# Nanobody variants against an HTH LytTR-type domain-containing protein

The target was an HTH LytTR-type domain-containing protein, possibly a single domain of it. Its site combined helical surfaces with strand residues and a short loop.

Target sequence: MMSVALDARNRYEDLDIKKDVIFFRLGAPGLVCFHGTNYNIRKRMTGEQIQELIHDASFFKVGSDCYVNIGRIADIENDRLYFGEKGPESKSLPVSKRNQQTLRSLISSAR

Starting nanobody (VHH): EVQLVESGGGLVQPGGSLTLSCAASGFTFSDYLLAWYRQAPGKKRELVAFISDEGFTSYMDSVKGRFTISRDNAKNSVYLQMNSLRAEDTAVYYCAALRQGASGISWGQGTLVTVSS

Predicted starting complex, target first:
Amino acid sequence: MMSVALDARNRYEDLDIKKDVIFFRLGAPGLVCFHGTNYNIRKRMTGEQIQELIHDASFFKVGSDCYVNIGRIADIENDRLYFGEKGPESKSLPVSKRNQQTLRSLISSAR
Amino acid sequence: EVQLVESGGGLVQPGGSLTLSCAASGFTFSDYLLAWYRQAPGKKRELVAFISDEGFTSYMDSVKGRFTISRDNAKNSVYLQMNSLRAEDTAVYYCAALRQGASGISWGQGTLVTVSS
């Protein structure tokens, strides 16, 4: 679920995608929703920009339209990916058993 | 057990091109995510590119547009085409295989790429 962003957060264009984003989702054509620990930012991107993004090795495809930042995964538990402390408002993603093992190997290879 | 053998490394001038190959024996690649890693002297090994069992490719930022990973499951091989090489690409390159549904990484022995004038 995309959270409602404050106007000030929607105007913060200096997002460091590889360091700050925990996962992103592709929405309507040309629209990408970037999820940080406590924010969501929707950004319109060209097809070329989206291709560069989804083919970046910092991200791993965990669903048809969902890509996780490998370097931000803190834990894999109960068929879910976690990105920090587990609290009632913490974000997590479901992950298939097949993708869990691939992700564990990618994380363990010194990332 | 997967056995991986890299080849194609060597000395090349900046701006040059090189193709790395990695062949597997005793099994089929079809269930594997395949990757190239590299390790420069004094640095940690880093992921350069990977290609999923379905053919989806991904690259580290510094090699995008210059390197291309590909696979040929019929030949049990994975390739890394390296174009527009830079001195910073100098490293030992390792082929890696990650079996879907199992943990652990099978590593090749590495092939040295040196980019120098």

All structures and binding outcomes described here were computed rather than measured. Numbering runs sequentially along each chain, not by an antibody scheme. Target residues are always marked as such, and all others belong to the binder. Each trial was compared with the baseline, the best design up to that point.

## The CDR2 and CDR3 contacts

Trial 1 combined Thr57→His and Gly101→Asn. The backbone of Thr57 in CDR2 had hydrogen-bonded to target His55, while Gly101 in CDR3 grazed target Arg98 and Gln101. The variant was superior by the score and became the baseline. His57 kept the bond and also packed against target His55, whereas Asn101 remained peripheral. The added packing may have helped, although contacts also shifted elsewhere.

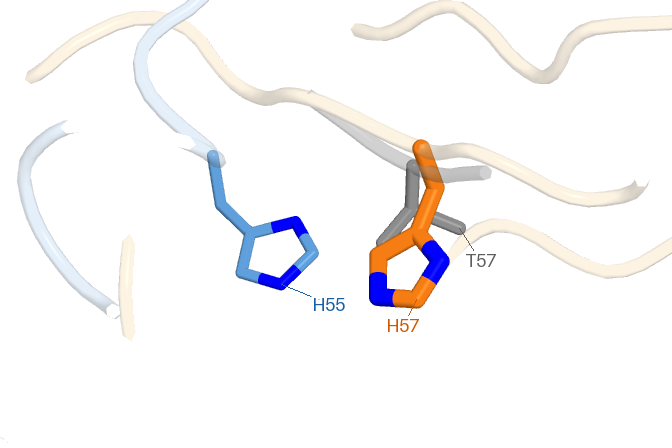
Thr57→His beside target His55, with the old side chain in gray, the new one in orange and the target in blue. These views use one predicted model apiece and draw its polar contacts as dashes; only those that persist from model to model count as bonds in the text.

Trial 2 made Asp53→Ser and Gly104→Ser. Asp53 had formed a salt bridge with target Arg98, and the Gly104 backbone a hydrogen bond with target Ser105. The pair underperformed severely in silico and was dropped. No reliable pose emerged, plausibly because serine cannot offset the arginine's charge.

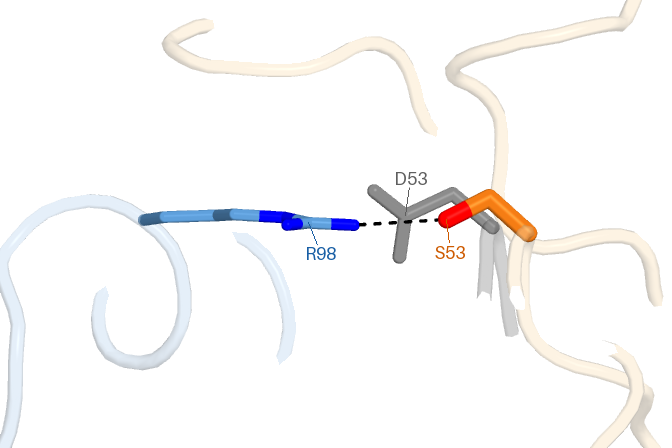
Asp53→Ser with target Arg98.

In trial 3, Asp53→Glu lengthened the partner of target Arg98, and Leu98→Gln replaced a side chain resting on target Ser105 and Leu106. The edits were predicted to be very harmful, leaving the binding mode unresolved. Since glutamate keeps the charge, altered salt-bridge geometry or lost hydrophobic packing may have been responsible.

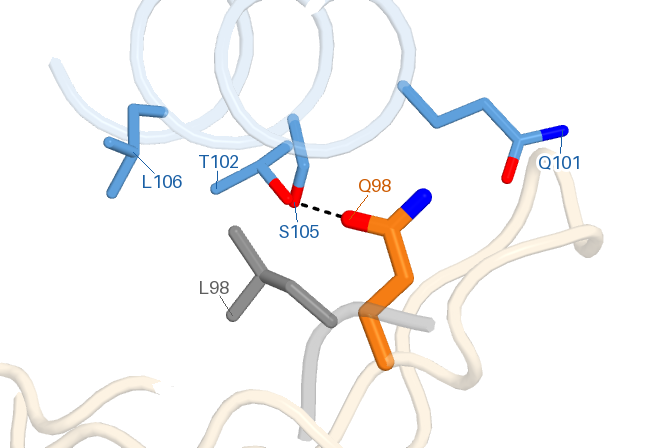
Leu98→Gln with target Gln101, Thr102, Ser105 and Leu106.

Trial 4 introduced Asn101→Tyr and Ile105→Tyr. Asn101 had only brushed target Gln101, while Ile105 lay against target Ser105 and Ser109. This variant was far inferior by the score and could not be placed with confidence. Two aromatic rings may have crowded CDR3 against the helix.

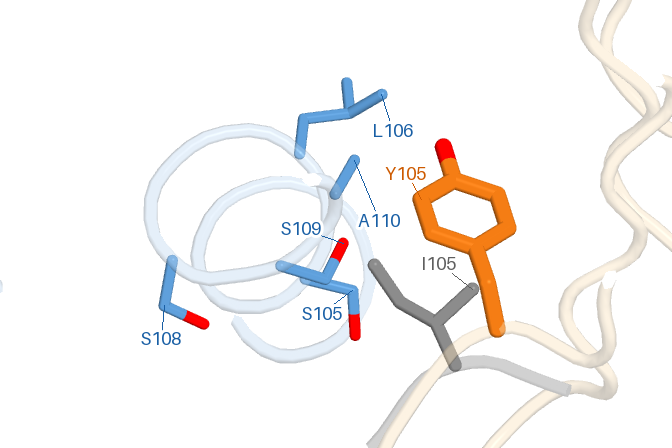
Ile105→Tyr near target Ser105, Leu106 and Ser109.

Trial 5 paired Ser58→Tyr, at a residue packed against target His55 and Ala57, with Asn101→Trp, at the fringe of target Gln101. It underperformed heavily in silico. No dependable complex was obtained, so steric crowding by either ring remained a conjecture.

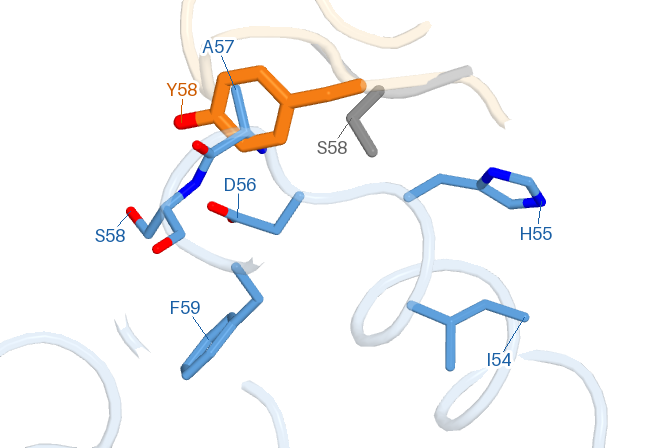
Ser58→Tyr overlaid on the baseline pose, with target Ile54 through Phe59.

Trial 6 tested Leu98→His and Asn101→Asp. The leucine had contacted target Ser105 and Leu106, and the asparagine scarcely reached target Gln101. Predicted to be helpful, both edits were carried forward. His98 preserved the packing and added a hydrogen bond to target Ser105, suggesting that its ring suited this partly polar, partly hydrophobic patch. Asp101 stayed marginal. Elsewhere, Leu33 reached target Leu106, Phe56 met target Phe60, and Ser58 bonded to the backbone of target Ile54.

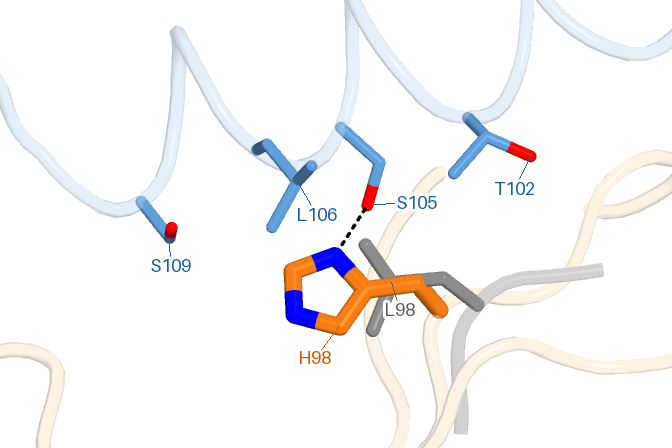
Leu98→His with target Thr102, Ser105, Leu106 and Ser109.

## CDR2 along the target loop

Trial 7 made Phe50→Tyr and His57→Ser. Phe50 had rested on target Ala57 and Phe60, and His57 had both packed against and bonded to target His55. The score was essentially unchanged, so the baseline stayed. Tyr50 traded contact with target Phe60 for a hydrogen bond to the backbone of target Phe59, while Ser57 retained only the backbone bond. Gains and losses apparently balanced.

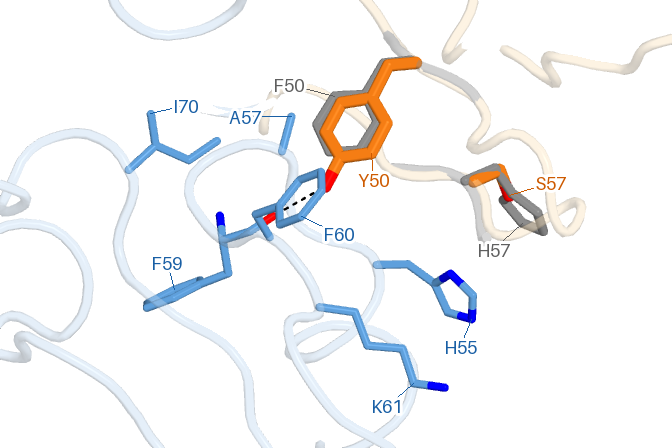
Phe50→Tyr and His57→Ser with target His55, Ala57, Phe59 and Phe60.

In trial 8, His57→Pro altered the same neighbour of target His55. It came with Ser58→Lys, at a serine that bonded to the backbone of target Ile54 and touched target His55 through Ala57. The pair was predicted to be harmless but was not adopted. Pro57 kept both contacts, and Lys58 additionally reached the backbone of target Phe59. Phe56 lost its packing against target Phe60 and Lys61, perhaps cancelling that gain.

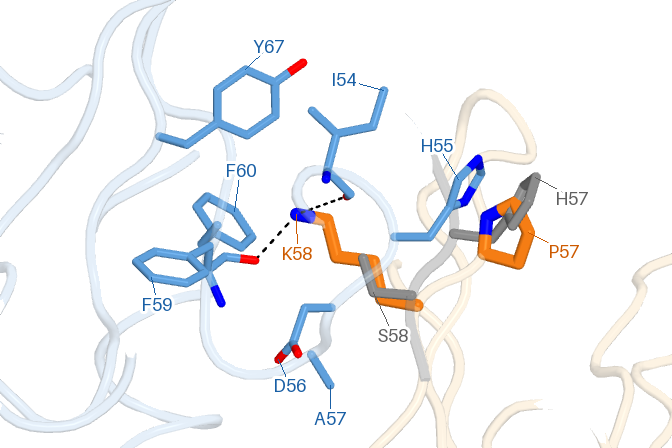
His57→Pro and Ser58→Lys with target Ile54, His55, Asp56, Ala57 and Phe59.

## The three CDRs across helix, strand and loop

Trial 9 combined Leu33→Phe and Gly104→Arg. Leu33 in CDR1 had nestled among target Phe60, Thr102 and Leu106, while Gly104 now only skimmed target Ser105. By the score, the variant was markedly inferior. Phe33 lost contact with target Leu106, and Arg104 gained no target partner. Although Ser103 formed hydrogen bonds to target Gln101, these may not have compensated for poorer hydrophobic fit and lost CDR2 contacts.

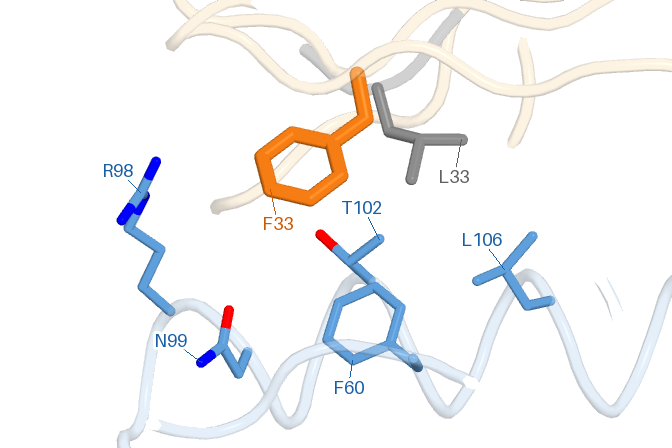
Leu33→Phe with target Phe60, Thr102 and Leu106.

Trial 10 tested Tyr59→Lys and Asp101→Asn. Tyr59 had paired backbone to backbone with target His55 and Ala57, and Asp101 lightly touched target Gln101. The variant underperformed by a wide margin in silico. Local contacts changed little and did not explain the drop. Elsewhere, Tyr37 lost its hydrogen bond to target Ser109, Ile105 its packing there, and Ser58 its bond to target Ile54, hinting at a wider shift.

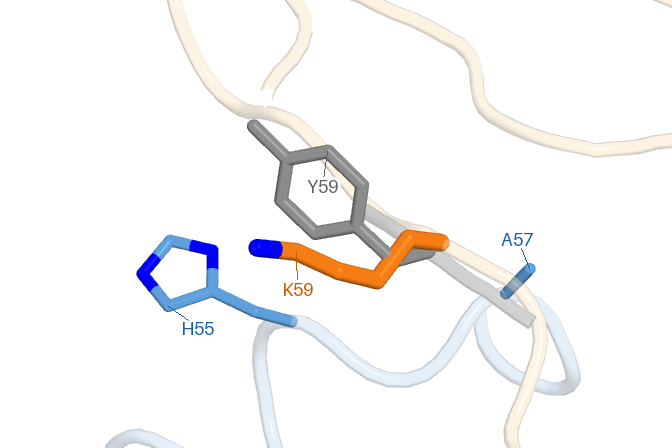
Tyr59→Lys with target His55 and Ala57.

Trial 11 introduced Leu33→Arg, facing target Phe60, Thr102 and Leu106, and Ser58→Arg, facing target Ile54 through Ala57. The combination was predicted to be strongly harmful and gave no trustworthy pose. Placing a charge against the largely hydrophobic patch was one likely cost.

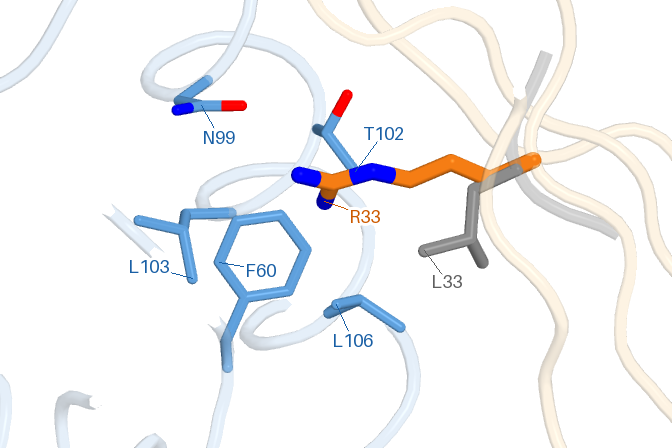
Leu33→Arg overlaid on the baseline pose, with target Phe60, Thr102 and Leu106.

Trial 12 made His57→Ala, removing the ring that lay against target His55, and Ser103→Ala, at a residue without a persistent target contact. It outperformed the baseline in silico and replaced it. Ala57 kept the backbone bond, Phe50 reached target Ile70, and Phe56 exchanged target Phe60 for target Ile54 and His55, both of which Ser58 released. The smaller side chain may have let CDR2 settle differently, though an indirect effect of Ala103 could not be excluded.

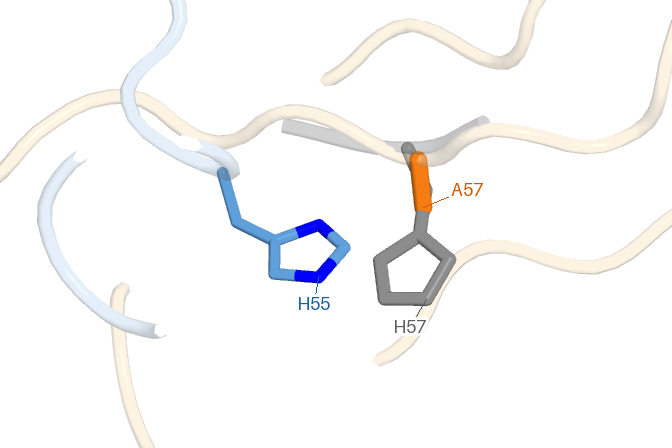
His57→Ala with target His55.

In trial 13, Leu33→Val shortened the residue contacting target Phe60, Thr102 and Leu106, and His98→Ser shortened the one contacting target Ser105 and Leu106. The result was greatly inferior by the score, with no well-defined complex. The smaller side chains may have failed to reach the helix.

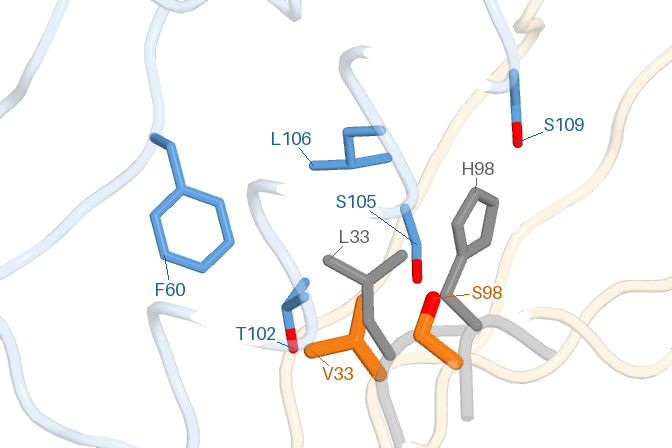
Leu33→Val and His98→Ser with target Phe60, Thr102, Ser105 and Leu106.

Trial 14 paired Gln100→Pro with Ile105→Phe. Gln100 had grazed target Arg98, Gln101 and Thr102, and Ile105 had packed against target Ser109. The variant underperformed in silico and was set aside. Pro100 rested on target Arg98, and Phe105 spread across target Ser105, Leu106 and Ser109. However, Leu33, Tyr37 and Phe50 each lost an interaction, suggesting that CDR3 gained contact at the expense of the remaining interface.

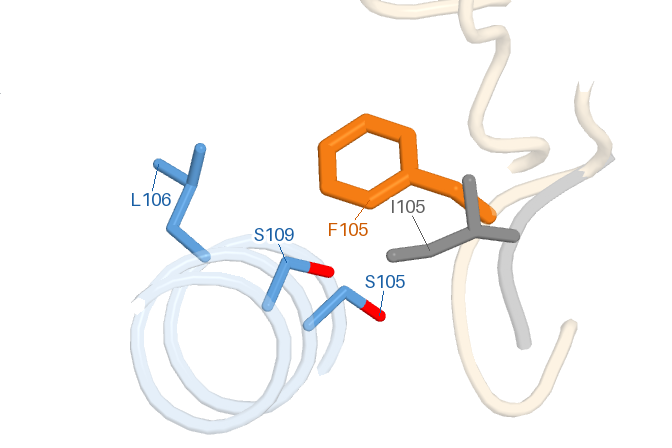
Ile105→Phe with target Ser105, Leu106 and Ser109.

Trial 15 combined His98→Asp, at the contact with target Ser105 and Leu106, and Gln100→Leu, at the edge of the same helix. These edits were predicted to be highly harmful, and the binder's placement became uncertain. A short, charged aspartate probably substituted poorly for a ring beside target Leu106.

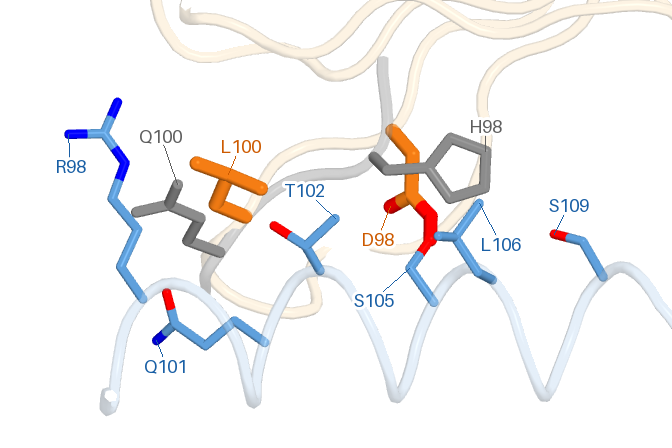
His98→Asp and Gln100→Leu with target Arg98, Gln101, Thr102, Ser105 and Leu106.

## The CDR1 and CDR2 contacts

Trial 16 tested Leu33→Tyr and Ser58→Trp. Leu33 had touched target Phe60, Thr102 and Leu106, and Ser58 now only target Ala57. The score placed this variant far below the baseline. No credible pose was found, possibly because neither site accommodated a large, rigid ring.

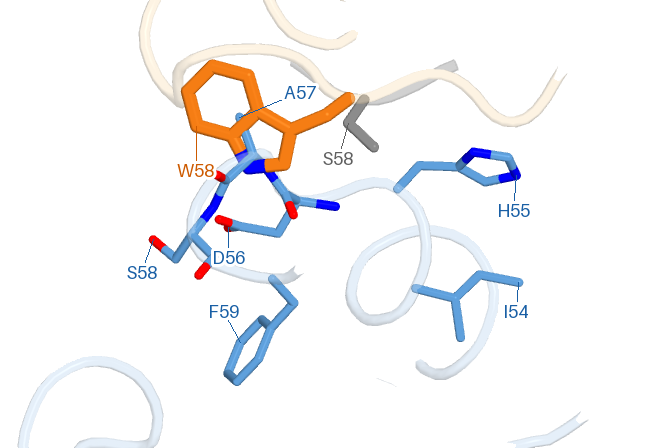
Ser58→Trp overlaid on the baseline pose, with target Ile54 through Phe59.

Trial 17 made Asp31→Trp and Ser58→Val. Asp31 had formed a salt bridge with target Arg98, and Ser58 had sat against target Ala57. In silico, the pair underperformed sharply and yielded no settled pose. Either the lost charge pairing or a branched, nonpolar side chain beside the target loop could have contributed.

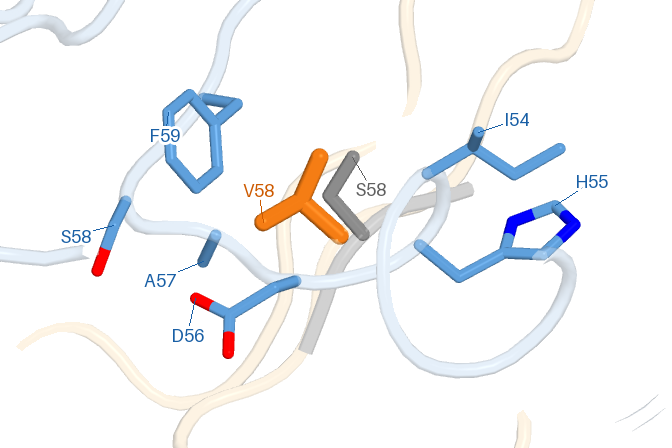
Ser58→Val overlaid on the baseline pose, with target Ile54 through Phe59.

## The whole interface

The best design came from trial 12 and was far superior to the start by the score, with a confidently predicted interface. Its net edits were Thr57→Ala, Leu98→His, Gly101→Asp and Ser103→Ala.

Final sequence: EVQLVESGGGLVQPGGSLTLSCAASGFTFSDYLLAWYRQAPGKKRELVAFISDEGFASYMDSVKGRFTISRDNAKNSVYLQMNSLRAEDTAVYYCAAHRQDAAGISWGQGTLVTVSS

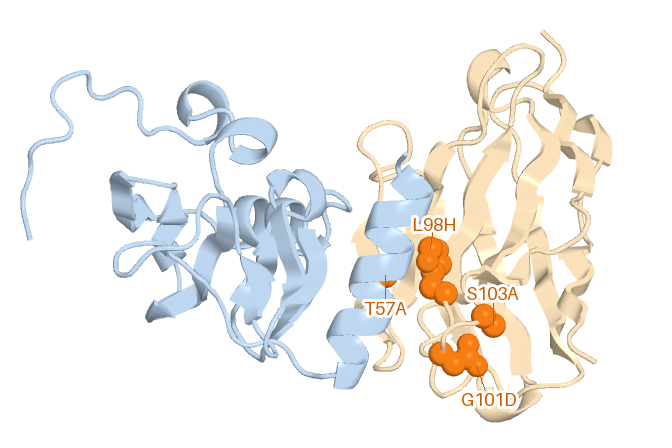
The final complex, with the target in pale blue, the binder in pale orange and side chains differing from the start as orange spheres.

Because edits came in pairs, preferences at single positions remained inferences. Along the target helix, the predictions favored aspartates at binder positions 31 and 53 opposite target Arg98, and leucine at 33 against target Phe60, Thr102 and Leu106. They also favored histidine at 98, which both packed and hydrogen-bonded, with Tyr37 and Ile105 beside target Ser109.

Around the target loop, the favored interface used aromatic packing from Phe50 and Phe56 and backbone hydrogen bonds from binder positions 57 and 59. Position 57 accepted varied side chains, whereas 59 was best left as tyrosine. Framework residues Asp61 and Lys64 supplied salt bridges to target Lys18 and Asp56, respectively. Binder position 58 suited serine and tolerated lysine alongside Pro57.

The predictions argued against replacing Asp31, Leu33, Asp53 or Gly104. They also disfavored aromatic rings at binder positions 58, 101 and 105, valine or arginine at 58, and glutamine, serine or aspartate at 98.